One aspartate stands out on this target: it sits in a loop beside a phenylalanine and a proline, a negative charge among oily neighbours. The target is an amidohydrolase-related domain-containing protein from Thermoprotei.

Here is its sequence: MDDPRLVRLLEAAEDLGVPALVHIEEGPSLYYCHGVEALGEVLREHPDLRLVAHGPGWWRHISADPGVEAYPRGPVRAEGLVQELLRRHDNLYADISATSGLNALRRDPEHAYRFLLEFQDRVLFGTDFPCLSDSGQYGPDRSHLSLLLSLELPSSALRRILRENAERLIA

And here is our starting minibinder, 65 residues long: SFFFFPKKKPSKRARKVLKKLEDLLGDDEDVTYYAAEVKGYYILFVFLKDDDGKDDTFVLLPVKN

Structure prediction before any mutation:
């Protein structure tokens, strides 16, 4: 998150009024942004930037004790950096697409209900962002949709998460 | 920098975003661009290489086409 080139890119996105989706990785990677801990500083310094957090380095922090795993299992016993950052920064959004988002919700359905209800204005089902490789699309699939439907959220919250938040963000 | 453009022409807004980013970052050898069109959105991918010349970070900038 503190690469000067990344900061310039995010400043440009802010100035252009275009949201930026950033993939956050859990450890060293050739492709991905690192350092979820620095995200709060970036958001504070760039209040007009709309930033969408994504990736296993982001979603593992839905609990306070992520350990060393990219896809932690078991219940969310205590809230982590994900909830803290979402509450603190109005310009932060979270994309539940791909395996990391599915894991974060599926690991604890009772927590997933409360989480999605609280953050119903800031969570994206995904806007069908493609994978850059030819291996496929990182967007949500039937498993994500089935999970969301099984939680029995109010219809307004589900509509926001499935479509309206993304449409407002990109408009 | 190297681009793959979608078959459909990007919108005026999408071209403006791309032009601004090319002006800002276009001379940097460590920055690579790729573009795709998905369901009416023009999605710009920006890759930033690390000090070893490998892609380290990417950002997606979705623009309604």
């Amino acid at each position: 998150m503190d690469d000067p080139r990344l900061v310039r890119l995010l400043e440009a996105a802010e100035d252009l009024g275009v949201p930026a989706l950033v993939h956050i990785e859990e450890g060293p990677s050739l492709y991905y942004c690192h350092g979820v801990e620095a995200l709060g500083e970036v958001l504070r310094e760039h209040p007009d930037l709309r930033l969408v957090a994504h990736g296993p380095g982001w979603w593992r922090h839905i609990s306070a004790d992520p350990g060393v795993e990219a896809y932690p299992r078991g219940p969310v016993r205590a809230e982590g950096l994900v909830q803290e950052l979402l509450r603190r920064h109005d310009n932060l959004y979270a994309d539940i697409s791909a395996t990391s988002g599915l894991n974060a919700l599926r690991r604890d359905p009772e927590h997933a209900y409360r989480f999605l209800l609280e953050f119903q204005d800031r969570v994206l089902f995904g806007t069908d962002f493609p994978c850059l490789s030819d291996s496929g699309q990182y967007g949500p699939d039937r498993s994500h949709l089935s999970l969301l439907l099984s939680l029995e959220l109010p219809s307004s919250a589900l509509r926001r998460i499935l479509r309206e938040n993304a449409e407002r963000l990109i408009a | 920098s190297f681009f793959f453009f979608p078959k459909k022409k990007p919108s005026k807004r999408a071209r403006k975003v791309l032009k601004k980013l090319e002006d800002l970052l276009g001379d940097d050898e460590d920055v690579t661009y790729y573009a795709a069109e998905v369901k009416g959105y023009y999605i710009l991918f920006v890759f930033l290489k690390d000090d070893d010349g490998k892609d380290d970070t990417f950002v997606l900038l979705p623009v309604k086409n």

Every structure here comes from a model, and every effect on binding is computed from those structures rather than measured.

At the start, the binder's third strand runs alongside a target strand, with binder Leu60 hydrogen-bonded, backbone to backbone, to target Leu21. The binder's helix rests on target Leu16, its second strand reaches target Leu9 and Pro130, and its loop residue Lys39 forms a salt bridge with that aspartate, Asp128. Each variant is made from the best design so far, the working design, and compared with it.

## Variant 1

We change Val17 to Leu, Tyr34 to Arg, Lys49 to Asn and Leu61 to His, and get a poorer predicted binder. In the working design, Val17 meets target Leu16, the Lys49 backbone bonds to target Arg5, and Leu61 lies against target Ala20. The variant cannot be placed reliably, so we have no new contacts to inspect. A polar histidine may suit that nonpolar spot badly, but we cannot single it out.

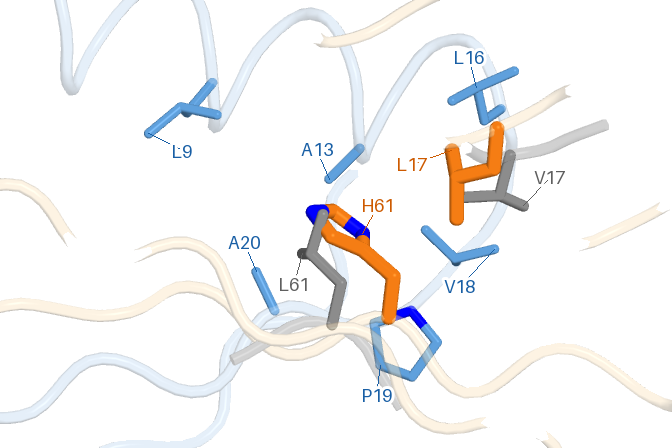
Binder edits Leu61 to His and Val17 to Leu, with old side chains gray, new ones orange, and target residues including Leu16 and Ala20 blue. Throughout, dashed lines are the polar contacts of just the one model drawn; the text counts only contacts that most of the models share.

## Variant 2

Leu25 to Phe with Lys64 to Gln is computed to be favorable. On the binder's helix, Leu25 has no steady partner, whereas phenylalanine reaches target Arg5 and Leu9. In the third strand, Gln64 brushes target Ile170, and Pro62 gains target Leu21. The larger ring plausibly fills space between the helices, though either edit could contribute. We carry both forward.

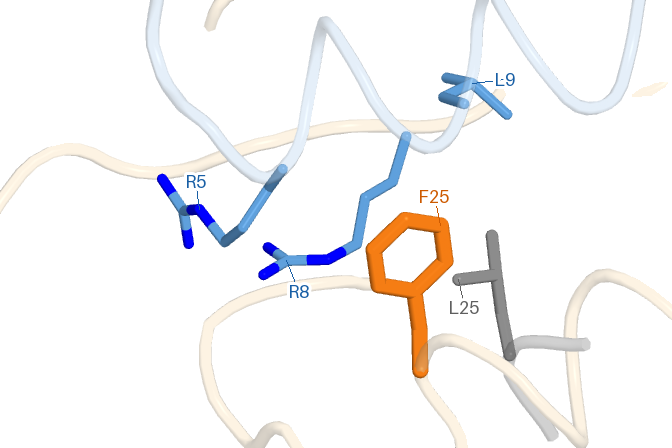
Leu25 to Phe, beside target Arg5, Arg8 and Leu9.

## Variant 3

With Arg13 to Leu, Val17 to Phe, Val38 to Gln and Val46 to Tyr, we expect a much weaker binder. Beforehand, Val17 sits against target Leu16 and Val46 against target Leu9, while the other two make only glancing contacts. Afterwards, no dependable bound arrangement emerges. Aromatic rings may overcrowd the spaces those valines occupy, but that is an inference.

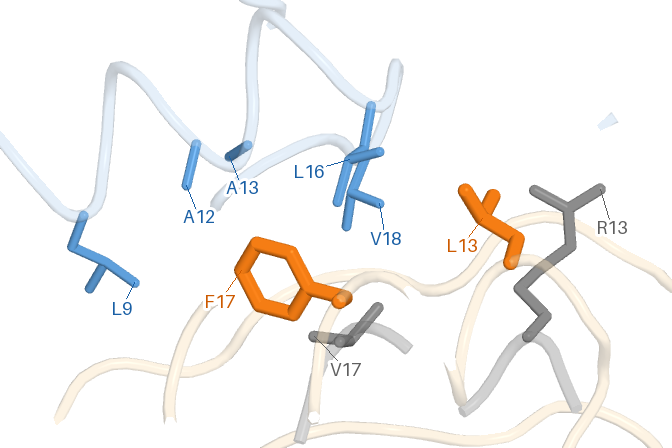
Val17 to Phe and Arg13 to Leu, near target Ala12, Ala13 and Leu16.

## Variant 4

Val38 to Met and Val59 to Met are together predicted to be damaging. Position 38, in the binder's first strand, stays marginal. In the third, Val59 nestles among target Leu9, Ala20 and Val22; methionine trades Val22 for target Leu10, and binder Pro62 loses target Leu21. Perhaps the longer side chain disturbs how the strand sits.

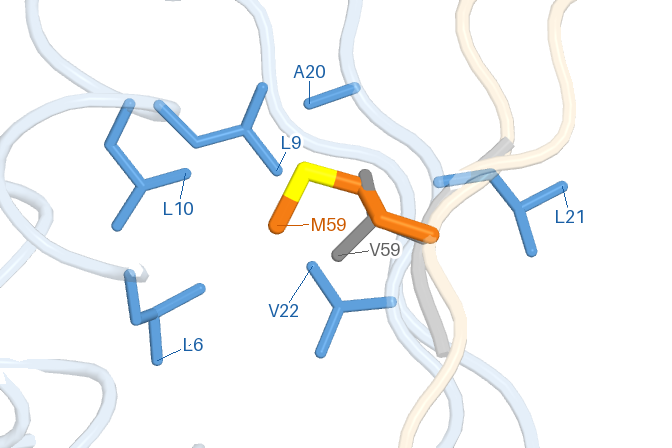
Val59 to Met, among target Leu9, Leu10, Ala20 and Val22.

## Variant 5

Thr57 to Asp plus Leu60 to Ile is predicted to be tolerated, with no clear gain. Binder position 57 exchanges a light touch on target His23 for contact with target Tyr31. The side chain at 60 shifts from target Leu21 to Phe129, while its backbone bond survives. These look like even trades, and the working design stands.

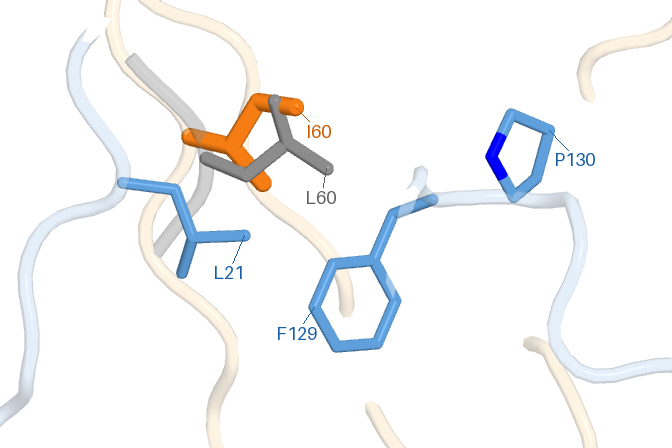
Leu60 to Ile, with target Leu21, Phe129 and Pro130.

## Variant 6

Changing the binder's Leu21 to Gly and Leu61 to Phe gives a far poorer predicted binder. The first leucine only grazes target Leu9, and the second rests on target Ala20. The model finds no convincing placement for the variant. Glycine could destabilize the binder's helix, and phenylalanine could crowd the paired strands; we cannot separate those possibilities.

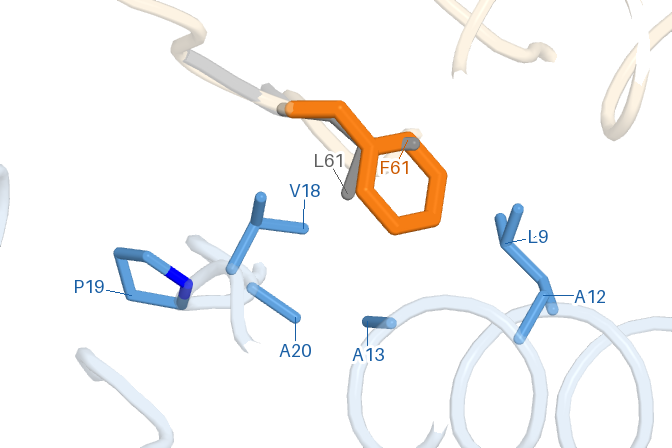
Leu61 to Phe, near target Leu9, Val18 and Ala20.

## Variant 7

Lys16 to His, Phe45 to Ile, Val63 to Ile and Gln64 to Tyr are computed to be unfavorable as a set. In the binder's second strand, position 45 lets go of target Pro130, and positions 16 and 63 loosen against target Leu16 and Val18. Binder Lys20 also loses target Ala12. Tyr64 does settle on target Ile170, and Arg13 bonds to the backbone of target Leu16, but these gains apparently fail to cover the lost packing.

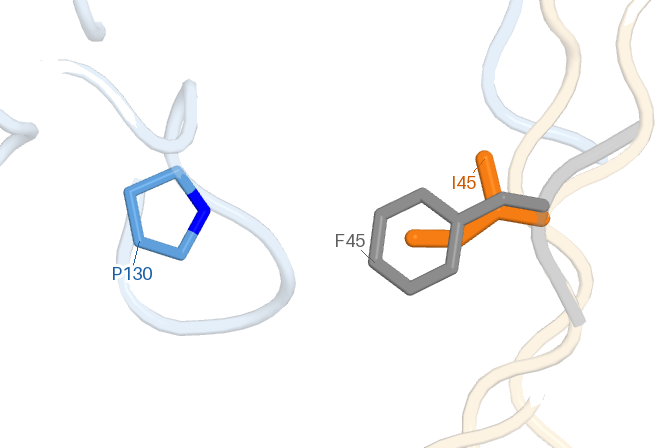
Phe45 to Ile, beside target Pro130.

## Variant 8

Lys39 to Glu and Asp56 to Leu leave predicted binding about the same. Reversing the charge at binder position 39 removes the salt bridge to target Asp128. Meanwhile Leu56 leans on target Asp3, binder Asp51 pairs with target Arg5, and Thr57 bonds to the backbone of target His23. The gains may offset the loss. Neither edit is kept.

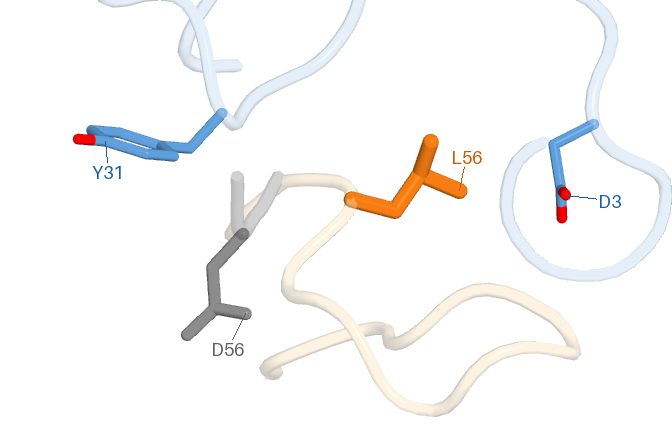
Asp56 to Leu, with target Asp3 and Tyr31.

## Variant 9

Pro6 to Asn together with Pro62 to Ile is computed to be neutral. Binder position 6, in a loop, has no steady target contact either way. Unlike proline, isoleucine has a backbone NH to donate, and Ile62 makes a backbone bond with target Pro19. It keeps target Phe129 and swaps packing against Pro19 and Leu21 for Ile170, while binder Val59 loses target Ala20. We stay with the working design.

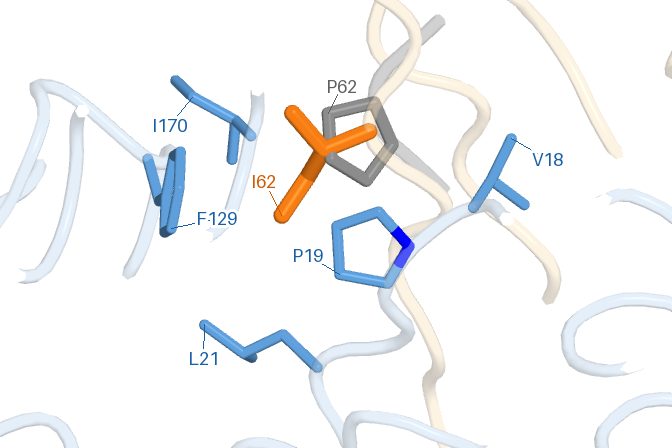
Pro62 to Ile, among target Pro19, Phe129 and Ile170.

## Variant 10

The variant with Val46 to Gln and Val59 to Met is expected to be a weaker binder. Gln46 still meets target Leu9, Met59 adds target Leu6 and Leu10, and new polar links appear elsewhere, although binder Leu48 loses target Arg5. The contacts alone do not explain the outcome. Glutamine may be too polar beside a leucine, and Met59 has now appeared in two setbacks, though never alone.

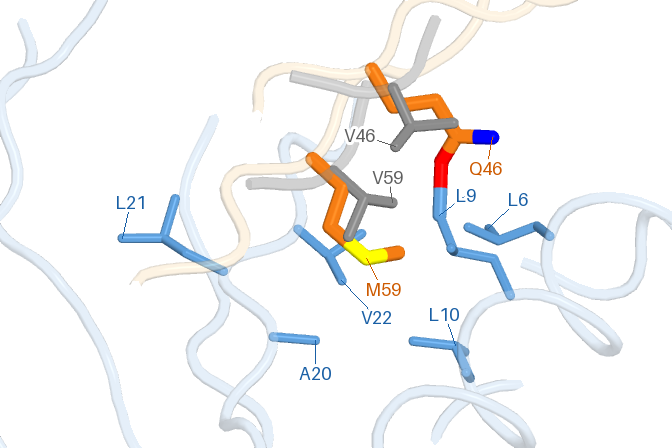
Val59 to Met and Val46 to Gln, near target Leu6, Leu9 and Leu10.

## Variant 11

Phe58 to Leu and Leu60 to Phe are predicted to be tolerated, without improvement. Both positions keep their backbone bonds, to target His23 and Leu21 respectively. Phe60 adds target Pro130 and binder Asp56 bonds to the backbone of target Tyr31, but binder positions 43, 58 and 59 give up packing. The strand pairing seems to accommodate different side chains. We keep neither edit.

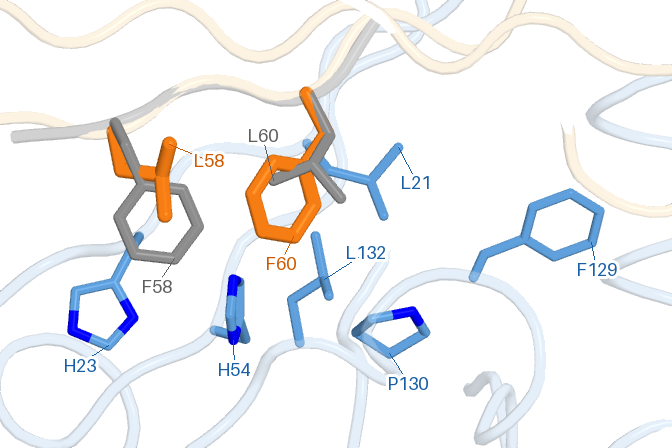
Leu60 to Phe and Phe58 to Leu, with target Leu21, His23 and Pro130.

## Variant 12

Pro62 to Lys with Val63 to Phe makes a better predicted binder. Where proline lies against target Pro19, Leu21 and Phe129, lysine lies along target Asp128, Phe129 and Ile170 and hydrogen-bonds to the Asp128 backbone. Its hydrocarbon stem and charged tip seem suited to this mixed surface. Phe63 retains target Val18, and binder Gln64 gains a backbone bond with target Ile170, although Ile43 loses target Phe129. Both edits join the working design, and they share the credit.

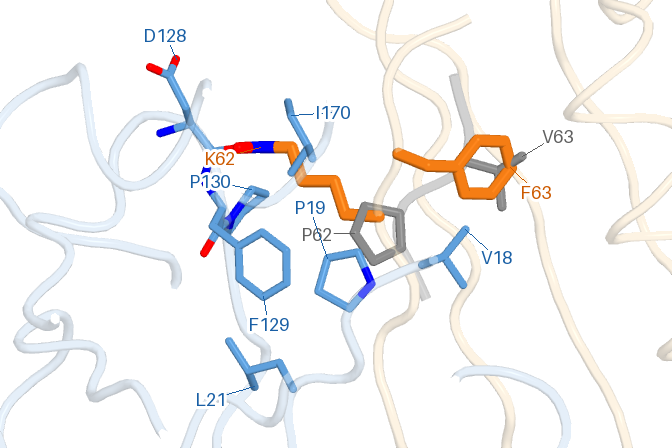
Pro62 to Lys and Val63 to Phe, beside target Val18, Asp128, Phe129 and Ile170.

## Variant 13

Lys16 to Phe plus Asp56 to Glu is predicted to be damaging. On the binder's helix, the ring meets target Leu16 just as lysine does, but nearby Lys20 loses target Ala12. Glu56 gives up a faint contact with target Tyr32. A like-charge encounter between binder Arg13 and target Arg50 also disappears, which ought to help, so the contacts explain this only partly.

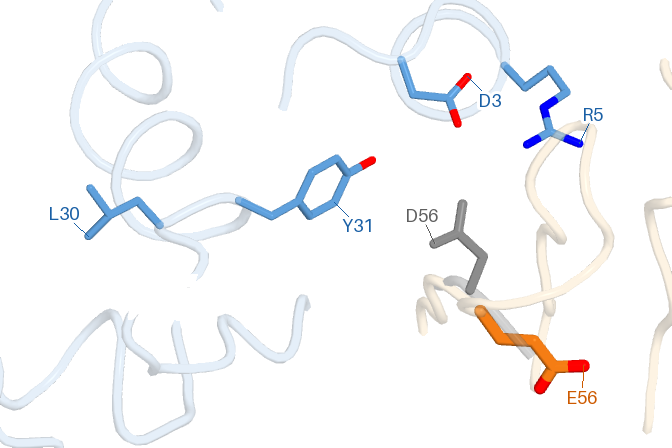
Asp56 to Glu, near target Asp3, Arg5 and Tyr31.

## Variant 14

Asp55 to Val and Thr57 to His are together predicted to be advantageous. In a binder loop, position 55 loses its light touch on target Tyr31. Position 57 gives up a bond to that tyrosine's backbone and rests on target Asp3 and Leu6 instead. Farther away, binder Tyr41 and Ile43 engage target Asp128. The new packing may help, as might shedding a negative charge in the region of target Asp3. We keep both edits.

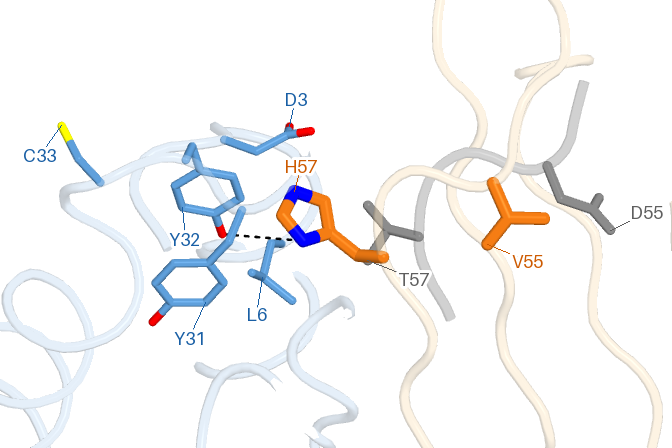
Thr57 to His and Asp55 to Val, with target Asp3, Leu6 and Tyr31.

## Variant 15

Lys20 to Met with Lys62 to Gly is computed to be unfavorable. Met20 adds target Leu9 to the helix's contacts at that position. In the working design, Lys62 forms a salt bridge with target Asp128 and bonds to the backbone of target Thr127; glycine, with no side chain, only skims the area. Binder Tyr41 and Ile43 also lose Asp128, and Val17 loses target Leu16. Losing the hold on the target's loop is a plausible cause.

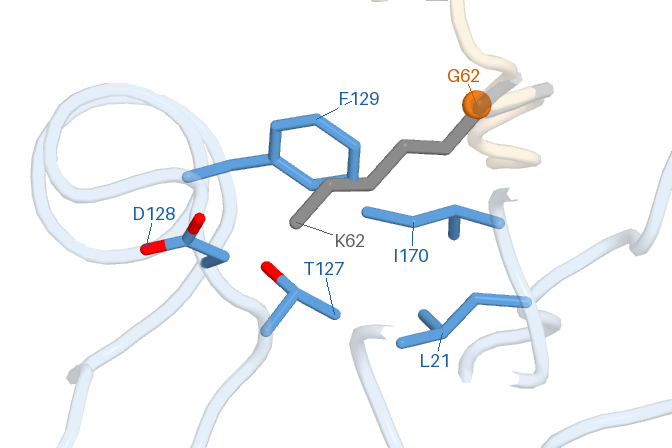
Lys62 to Gly, beside target Thr127, Asp128 and Ile170.

## Variant 16

With Lys20 to Arg, Tyr41 to Ala, Asp56 to Leu and Phe58 to Ser, we expect a stronger binder. Arg20 keeps target Ala12 and Leu16 and adds a salt bridge to target Asp15. Leu56 removes a negative charge that sits close to target Asp3. Ser58 trades packing against target Phe129 and Pro130 for a backbone bond with target His23. Binder positions 41 and 43 lose target Asp128, while Lys62 bonds to its backbone again. Better charge matching is a reasonable reading, though no edit is isolated. All four go forward.

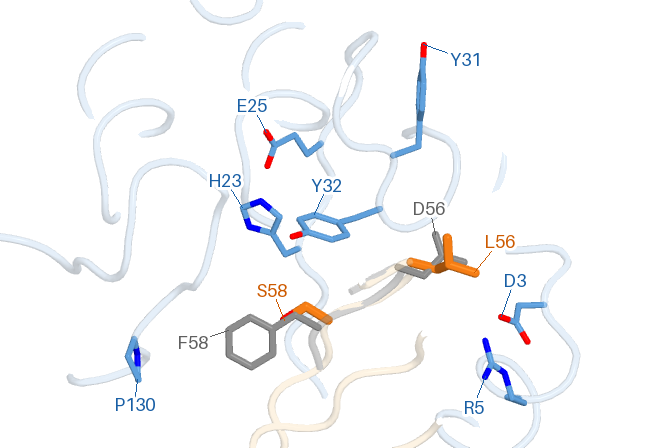
Phe58 to Ser and Asp56 to Leu, among target Asp3, Arg5, His23 and Pro130.

## Variant 17

Ile43 to Glu and Ser58 to Ala make little difference to predicted binding. Glu43 leaves target Pro130 and only brushes target Thr127, and binder Lys62 loses its bond to the backbone of target Asp128. Ala58 keeps its bond with target His23 and adds target Tyr32, while binder Phe45 picks up target Phe129. These changes appear to cancel, and the working design stays as it is.

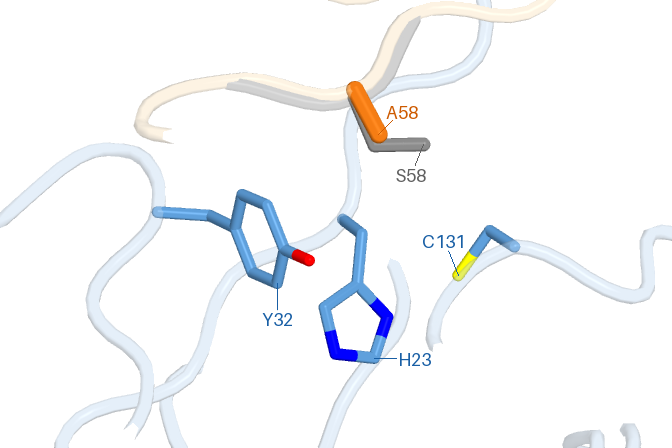
Ser58 to Ala, with target His23, Tyr32 and Cys131.

## The resulting design

The best design overall is variant 16, which also carries the edits of variants 2, 12 and 14. It is a far better predicted binder than our starting point, and its interface is modelled with confidence.

Here is its sequence: SFFFFPKKKPSKRARKVLKRLEDLFGDDEDVTYYAAEVKGAYILFVFLKDDDGKVLHSVLLKFQN

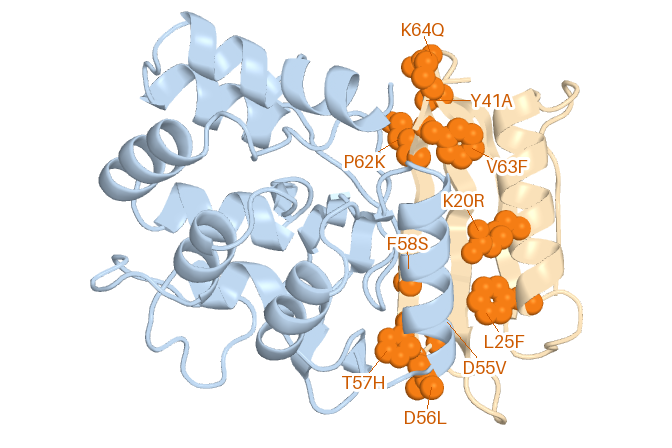
The whole final complex, with the target pale blue, the binder pale orange, and side chains that differ from the start as orange spheres.

So what does this target want? The predictions favor, first, a binder strand secured through its backbone: positions 58 and 60 bond to target His23 and Leu21, and position 64 to target Ile170. The side chain at 58 can be large or small, and 60 accepts several nonpolar ones.

Around that strand, they favor nonpolar side chains of fitting size: valine at 17 against target Leu16, valines at 46 and 59 against target Leu9, and leucine at 61 against target Ala20. Rings find room at 25, over target Arg5 and Leu9, at 63, beside target Val18, and at 57, where histidine meets target Asp3 and Leu6.

They also favor long, positively charged side chains near the target's aspartates: arginine at 20 for Asp15, and lysine at 62 for the Asp128 loop. Binder Lys39 pairs with Asp128 too, though one variant loses that bridge without a net predicted cost. Near target Asp3, the favored design has uncharged residues at 55 and 56.

What the predictions discourage is extra bulk at binder positions 17, 46, 59 and 61, glycine at 21 or 62, and replacing Lys16 or Phe45. Each of those edits comes in company with others, so treat them as cautions drawn from combinations.